Substitutions in a nanobody against a COMM domain-containing protein

The target was a COMM domain-containing protein from Phasmatodea.

Target sequence: MPNKSLESISNALTSEQVFLEFLNRCIDEICGRKGPAYEVFKSSANWSLEEFKEFTKSIKIFFYEAVTKHWHKDELLENLDDLESSRQQLVLECLKIRKDEINVALQRDTCAISGPVLEDFDWSLKWVMGSSKLSSLREPLLTVDFHTSQGREKPTSISSETKPKINTVSLELDKQELKTLVSALQKAQDVLTSWQS

Starting nanobody, numbered sequentially: QVQLVESGGGLVQAGGSLRLSCAASESIRVLEYMGWFRQAPGPEREFVATISSLRGTTYYRNSVKGRFTISRDNAKNTVYLQMNNMKPEDTAVYYCAAGFSAPYDNAEFLQYWGQGTQVTVSS

Predicted starting complex, target first:
Amino acid sequence: MPNKSLESISNALTSEQVFLEFLNRCIDEICGRKGPAYEVFKSSANWSLEEFKEFTKSIKIFFYEAVTKHWHKDELLENLDDLESSRQQLVLECLKIRKDEINVALQRDTCAISGPVLEDFDWSLKWVMGSSKLSSLREPLLTVDFHTSQGREKPTSISSETKPKINTVSLELDKQELKTLVSALQKAQDVLTSWQS
Amino acid sequence: QVQLVESGGGLVQAGGSLRLSCAASESIRVLEYMGWFRQAPGPEREFVATISSLRGTTYYRNSVKGRFTISRDNAKNTVYLQMNNMKPEDTAVYYCAAGFSAPYDNAEFLQYWGQGTQVTVSS
């Protein structure tokens, strides 16, 4: 079924250059970068702020669905049927080039909805001396800093307002606690591997 | 993912000419801005020229206006920089760069960068 929002946007943005800019900015917003600015587009399209938000959302939903539902060319062309050929080609080329970027962004958002995503970690080893006057004991302690991100709002949201936030969670682990953590991570990996096979 | 590969660098005498090419691994039609930057010894890459996708609007650094010409060939997925009347101060590593959107402010940068090609102008 043809996408009526895309048709309306194409008709309002009579310049192919401005149409392309709008598409790319909407995809930028899906990907966590700065999206389209109302002040830039309002004079070109004569849109109210409410119309601008709705059209921005509609484009983001189009690209979100095209990517997540793995639309083939025939399905894409059905959605674009009312657009002239040059506008159809611009949409198809944007999707082709930016599909992997959109997929990565959507996967990060999905993970963030279910919880923080581990981006990186750092560690340091320190020795803790026993304070007993009868003996001096050294015990290794591992300090691990996990650098996590929350991701951003789902693409169906009007706004992906912020860049991913990086939070750091610090732990001090003795040898046994480290073994327990590694074992738990290995069990999780085994489940994921068996689930994917 | 778009890969950019520069070519055409080398050694040229002052007053001579050189043509740089930047080949893209994907269609460049929807890369709204493509252009050239250069880096002499120092921390910053210096703007040289950009060209827009559909209108072909060009912008040049003042010091290269009239000497350098940027062009694009969408059929070959290639952007060119024709450099004429070259001067020793044009010596630098030249980078091709591309992005999807015009900058709204000075902090925005192009998303794709090539590895660079050395241009050396001898006196």

All structures and binding changes described here were predicted by computer, not measured.

The first variant changed the nanobody's Phe100 to Glu and Ser101 to Thr, both in CDR3. Predicted affinity decreased sharply, and the starting design remained the parent. Phe100 had rested against target Asn24, Ile97 and Arg98, while Ser101 hydrogen-bonded to target Asp28. The variant could not be placed reliably, but trading an aromatic ring for a charge plausibly cost nonpolar packing.

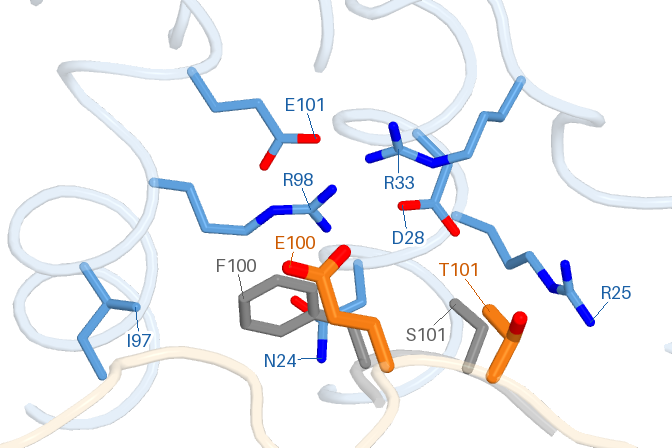
Phe100 to Glu and Ser101 to Thr, overlaid on the parent's pose near target Asn24, Asp28 and Ile97, with old side chains gray, new ones orange and target residues blue. Throughout, dashed lines are the polar contacts of just the one model drawn; some don't hold up in repeat predictions, and the text doesn't count them.

Val30 to Lys with Tyr33 to Ala, in CDR1, was expected to reduce affinity greatly. Tyr33 had made no steady contact, whereas Val30 sat among target Leu20, Glu93, Cys94 and Ile97. A long, charged lysine probably suited that largely nonpolar patch poorly, although no dependable pose emerged to show it.

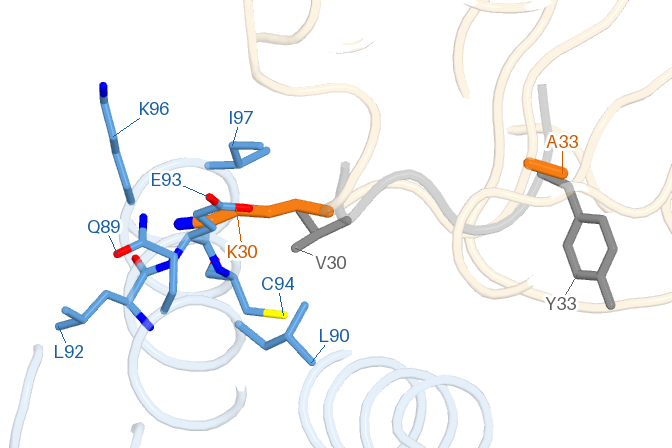
Val30 to Lys and Tyr33 to Ala on the parent's pose, with target Glu93, Cys94 and Ile97.

With Tyr33 to Phe and Tyr104 to Arg, the modelled interaction was essentially unchanged, and the parent stayed. Arginine lost the contacts of Tyr104 with target Arg25, Ala37 and Val40. The nanobody shifted, however, bringing its Val2 against target Ile97 and its Glu26 against target Lys96, which may have compensated.

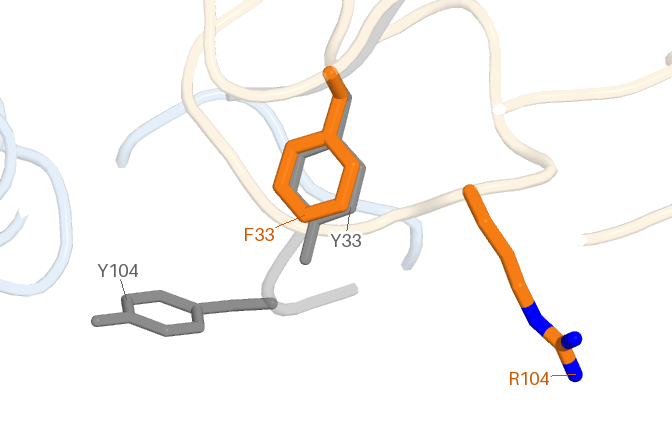
Tyr33 to Phe and Tyr104 to Arg, with the parent laid onto the variant's pose.

Ser27 to Arg with Arg29 to Ser was expected to give a weaker binder. Ser27 had only grazed the target, but Arg29 had packed against target Leu90 and formed a salt bridge with Glu93. The new pose was uncertain; one inference is that an arginine two positions away could not take over that role.

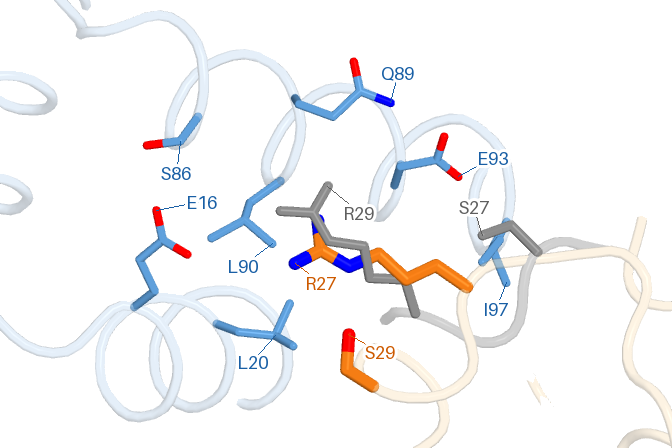
Ser27 to Arg and Arg29 to Ser, with target Leu90, Glu93 and Ile97.

When Ser101 and Tyr104 were both changed to Glu, the modelled interaction became much weaker, with no credible binding geometry. Since Tyr104 had already been replaced without penalty, suspicion fell more on position 101, where a carboxylate could repel target Asp28, the serine's hydrogen-bond partner.

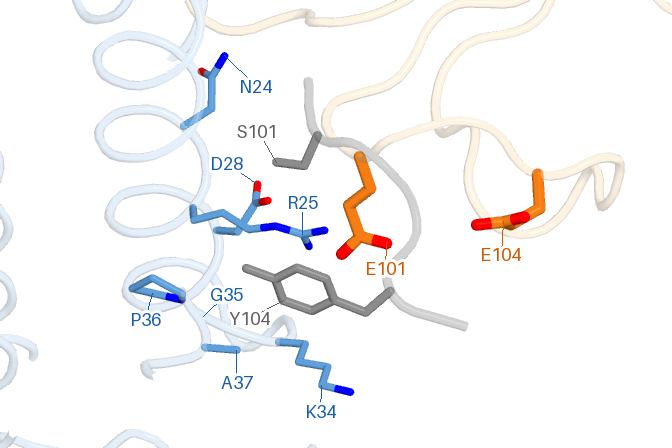
Ser101 to Glu and Tyr104 to Glu on the parent's pose, near target Arg25, Asp28 and Ala37.

Arg55 to Met in CDR2, together with Phe100 to Gln, greatly decreased predicted affinity and left the pose unresolved. Arg55 had merely brushed target Ser15 and Gln17. Loss of the ring beside target Ile97 and Arg98 was the likelier cause, this time without any added charge.

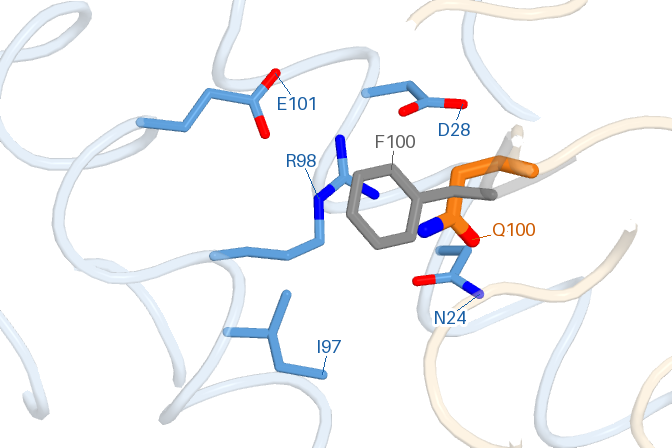
Phe100 to Gln on the parent's pose, with target Asn24, Ile97 and Arg98.

Ser53 to Gly with Arg55 to Gly was expected to enhance affinity, and this variant became the parent. Both old side chains had been marginal to the interface. The Gly55 backbone now hydrogen-bonded to target Gln17, perhaps because glycines let CDR2 bend more freely. Elsewhere, nanobody Ser27 gained a hydrogen bond to target Glu93, and Val2 met target Ile97.

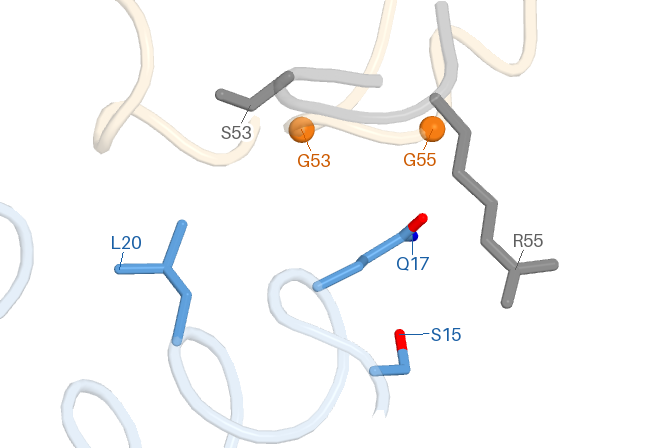
Ser53 to Gly and Arg55 to Gly, with target Ser15, Gln17 and Leu20.

Leu31 to Phe and Ser52 to Pro increased predicted affinity, and both were carried forward. Neither old residue had touched the target consistently. The larger Phe31 reached target Ile97, a suitable nonpolar partner, while Pro52 made no lasting contact but may have stiffened CDR2. Nanobody Glu26 also gained target Lys96, though Val30 lost target Leu20.

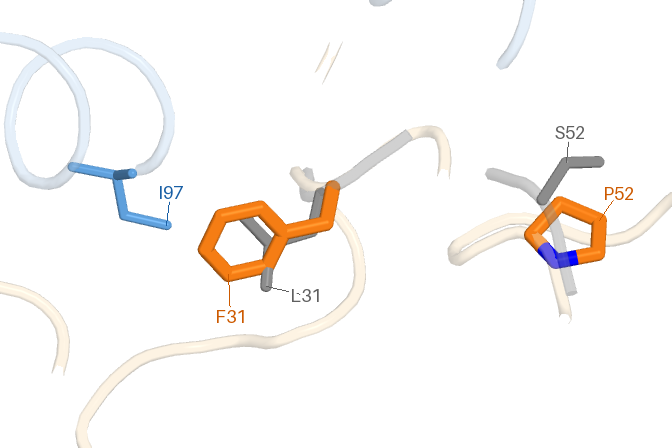
Leu31 to Phe and Ser52 to Pro, with target Ile97.

The next variant combined Ser27 to Gly, Arg29 to Ile and Glu32 to Lys. It was expected to be a much weaker binder. The hydrogen bond and salt bridge from positions 27 and 29 to target Glu93 both disappeared. Position 32 simply exchanged conflicts: glutamate had paired with target Arg25 while lying near the like-charged Glu21, and lysine did the reverse.

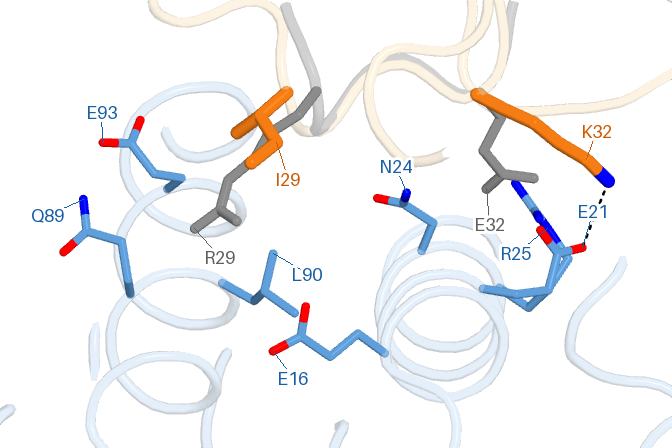
Arg29 to Ile and Glu32 to Lys, with target Glu21, Arg25 and Glu93.

Predicted affinity also decreased steeply with Glu32 to Asn and Phe100 to Ser, for which no trustworthy pose was found. Asparagine could not keep the salt bridge to target Arg25, and serine was presumably too small to replace the ring against target Arg98.

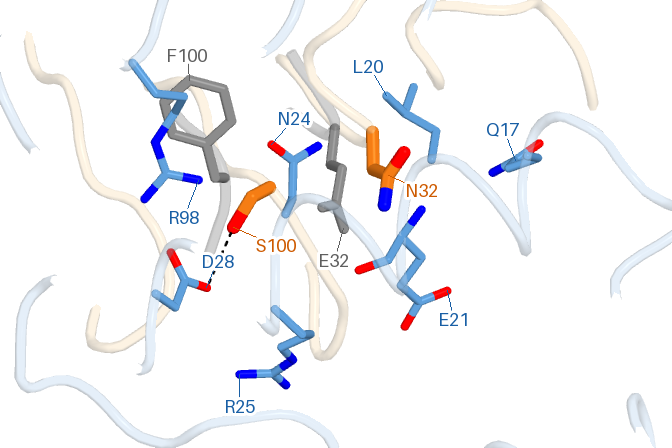
Glu32 to Asn and Phe100 to Ser, with target Glu21, Arg25 and Arg98.

Met34 to Leu with Ala102 to Gly strengthened the modelled interaction, giving a new parent. Neither position held a steady target contact in the preceding parent or in this variant. Nanobody Val30 regained target Leu20, but the contacts offered little further explanation.

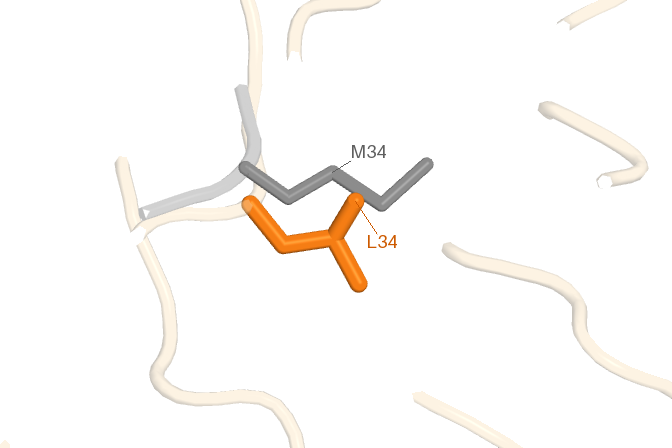
Met34 to Leu, with no target residue close enough to be drawn.

Glu32 to Leu with Phe109 to Tyr left predicted affinity about level and was not kept. Leu32 packed against target Gln17 and Glu21, shedding the charge conflict but also the Arg25 salt bridge and a hydrogen bond to Asn24. Position 109 stayed off the interface. Nanobody Leu54 and Phe100 gained contacts while Val2 and Ser27 lost theirs, suggesting an even trade.

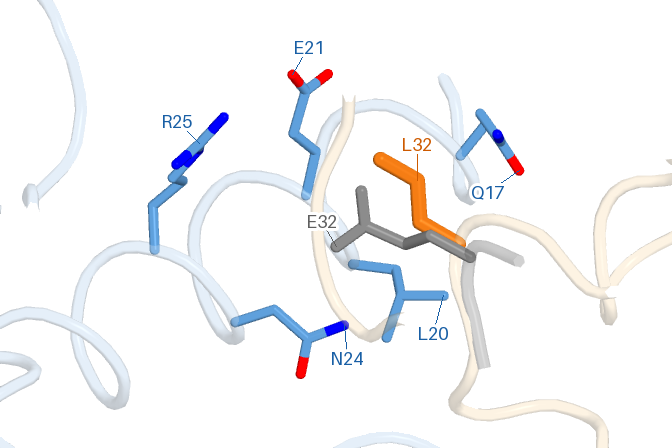
Glu32 to Leu, with target Gln17, Glu21 and Arg25.

Glu32 to Leu was then combined with Asn106 to Asp and Leu110 to Phe. The modelled interaction got stronger, and all three entered the parent. Leu32 now packed against target Leu20 as well as Gln17 and Glu21, and its backbone hydrogen-bonded to Gln17, which nanobody Pro52 also touched. The two CDR3 substitutions made no steady contact. Given the preceding result, the gain could not be assigned to leucine alone.

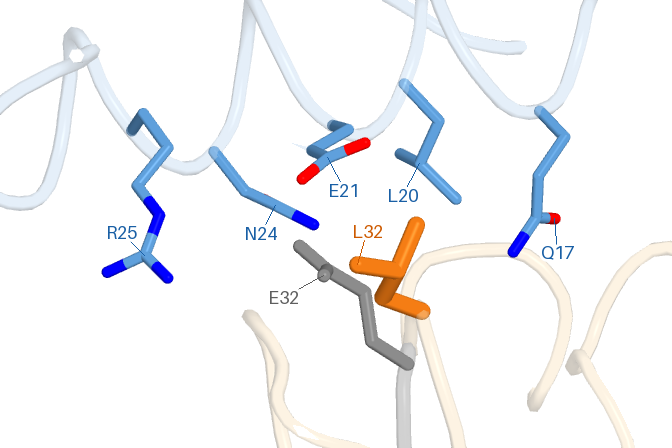
Glu32 to Leu, with target Gln17, Leu20 and Glu21.

Ser27 to Pro, Arg29 to Glu and Leu32 to Val together were expected to reduce affinity severely. Reversing the charge at position 29 removed the salt bridge to target Glu93, and nanobody Glu26 now lay near that same acid. The shorter Val32 kept its backbone bond to target Gln17 but no longer packed against it. Both backbone hydrogen bonds to target Asn24, from Val30 and Phe100, were lost.

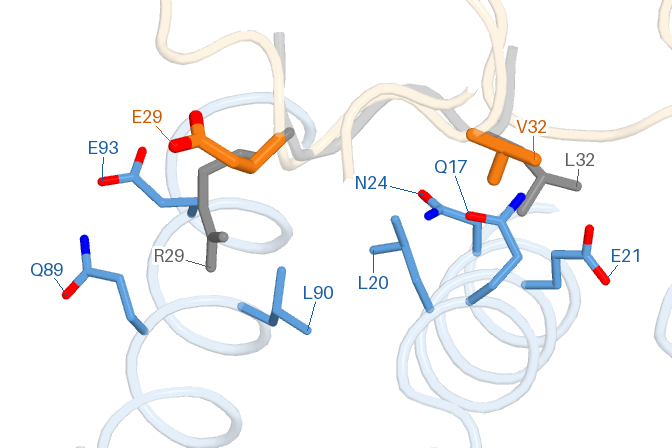
Arg29 to Glu and Leu32 to Val, with target Gln17, Leu20 and Glu93.

Leu32 to Pro with Phe100 to Ile gave a far weaker modelled interaction and no convincing pose. Proline lacks an amide hydrogen and constrains the backbone, so it may have disturbed the bond to target Gln17. Isoleucine is nonpolar but branched, and perhaps could not reproduce the flat ring's fit against target Asn24, Ile97 and Arg98.

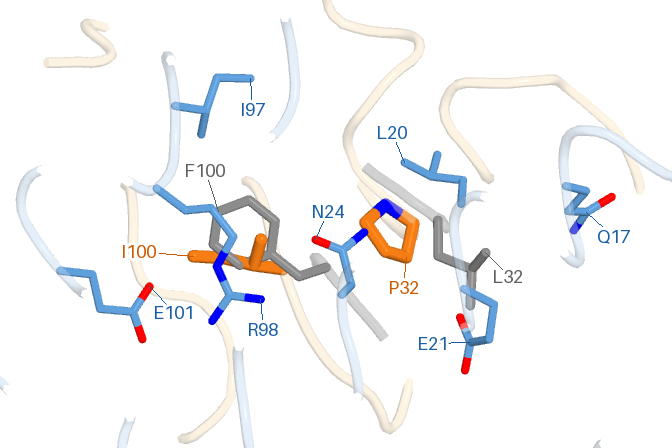
Leu32 to Pro and Phe100 to Ile on the parent's pose, with target Gln17, Asn24 and Ile97.

The best design overall was therefore the parent that acquired Leu32, Asp106 and Phe110, while retaining Phe31, Leu34, Pro52, Gly53, Gly55 and Gly102. Its interface was modelled with confidence, and it was expected to be a far stronger binder than the start.

Final sequence: QVQLVESGGGLVQAGGSLRLSCAASESIRVFLYLGWFRQAPGPEREFVATIPGLGGTTYYRNSVKGRFTISRDNAKNTVYLQMNNMKPEDTAVYYCAAGFSGPYDDAEFFQYWGQGTQVTVSS

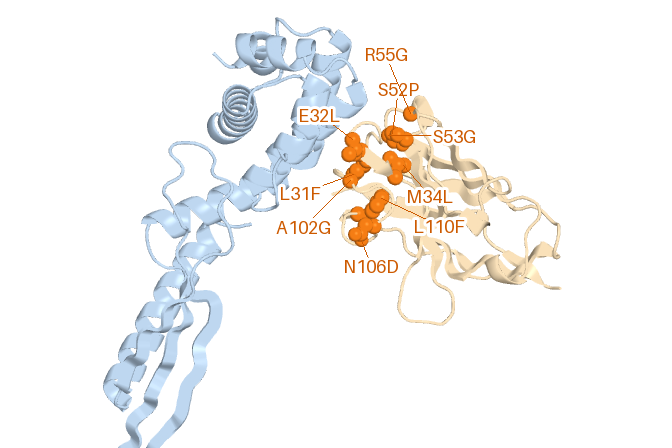
The final complex, with the target pale blue, the nanobody pale orange and the substituted side chains as orange spheres.

On this helical target surface, the predictions favored a small nonpolar Val30 against target Cys94 and Ile97, and an aromatic Phe100 against target Ile97 and Arg98, both with backbone hydrogen bonds to target Asn24. They favored a positive Arg29 for target Glu93, a negative Glu26 for target Lys96, and a small hydroxyl at 101 for target Asp28. Nonpolar Leu32, Pro52 and Leu54 covered the region around target Gln17 and Leu20, and the Gly102 backbone bonded to target Arg25.

The predictions disfavored replacing Phe100 or Arg29, putting lysine at 30 or proline at 32, and placing acids at 29 or 101, near the target's own acids. Because substitutions always came in groups, these remained inferences about individual positions.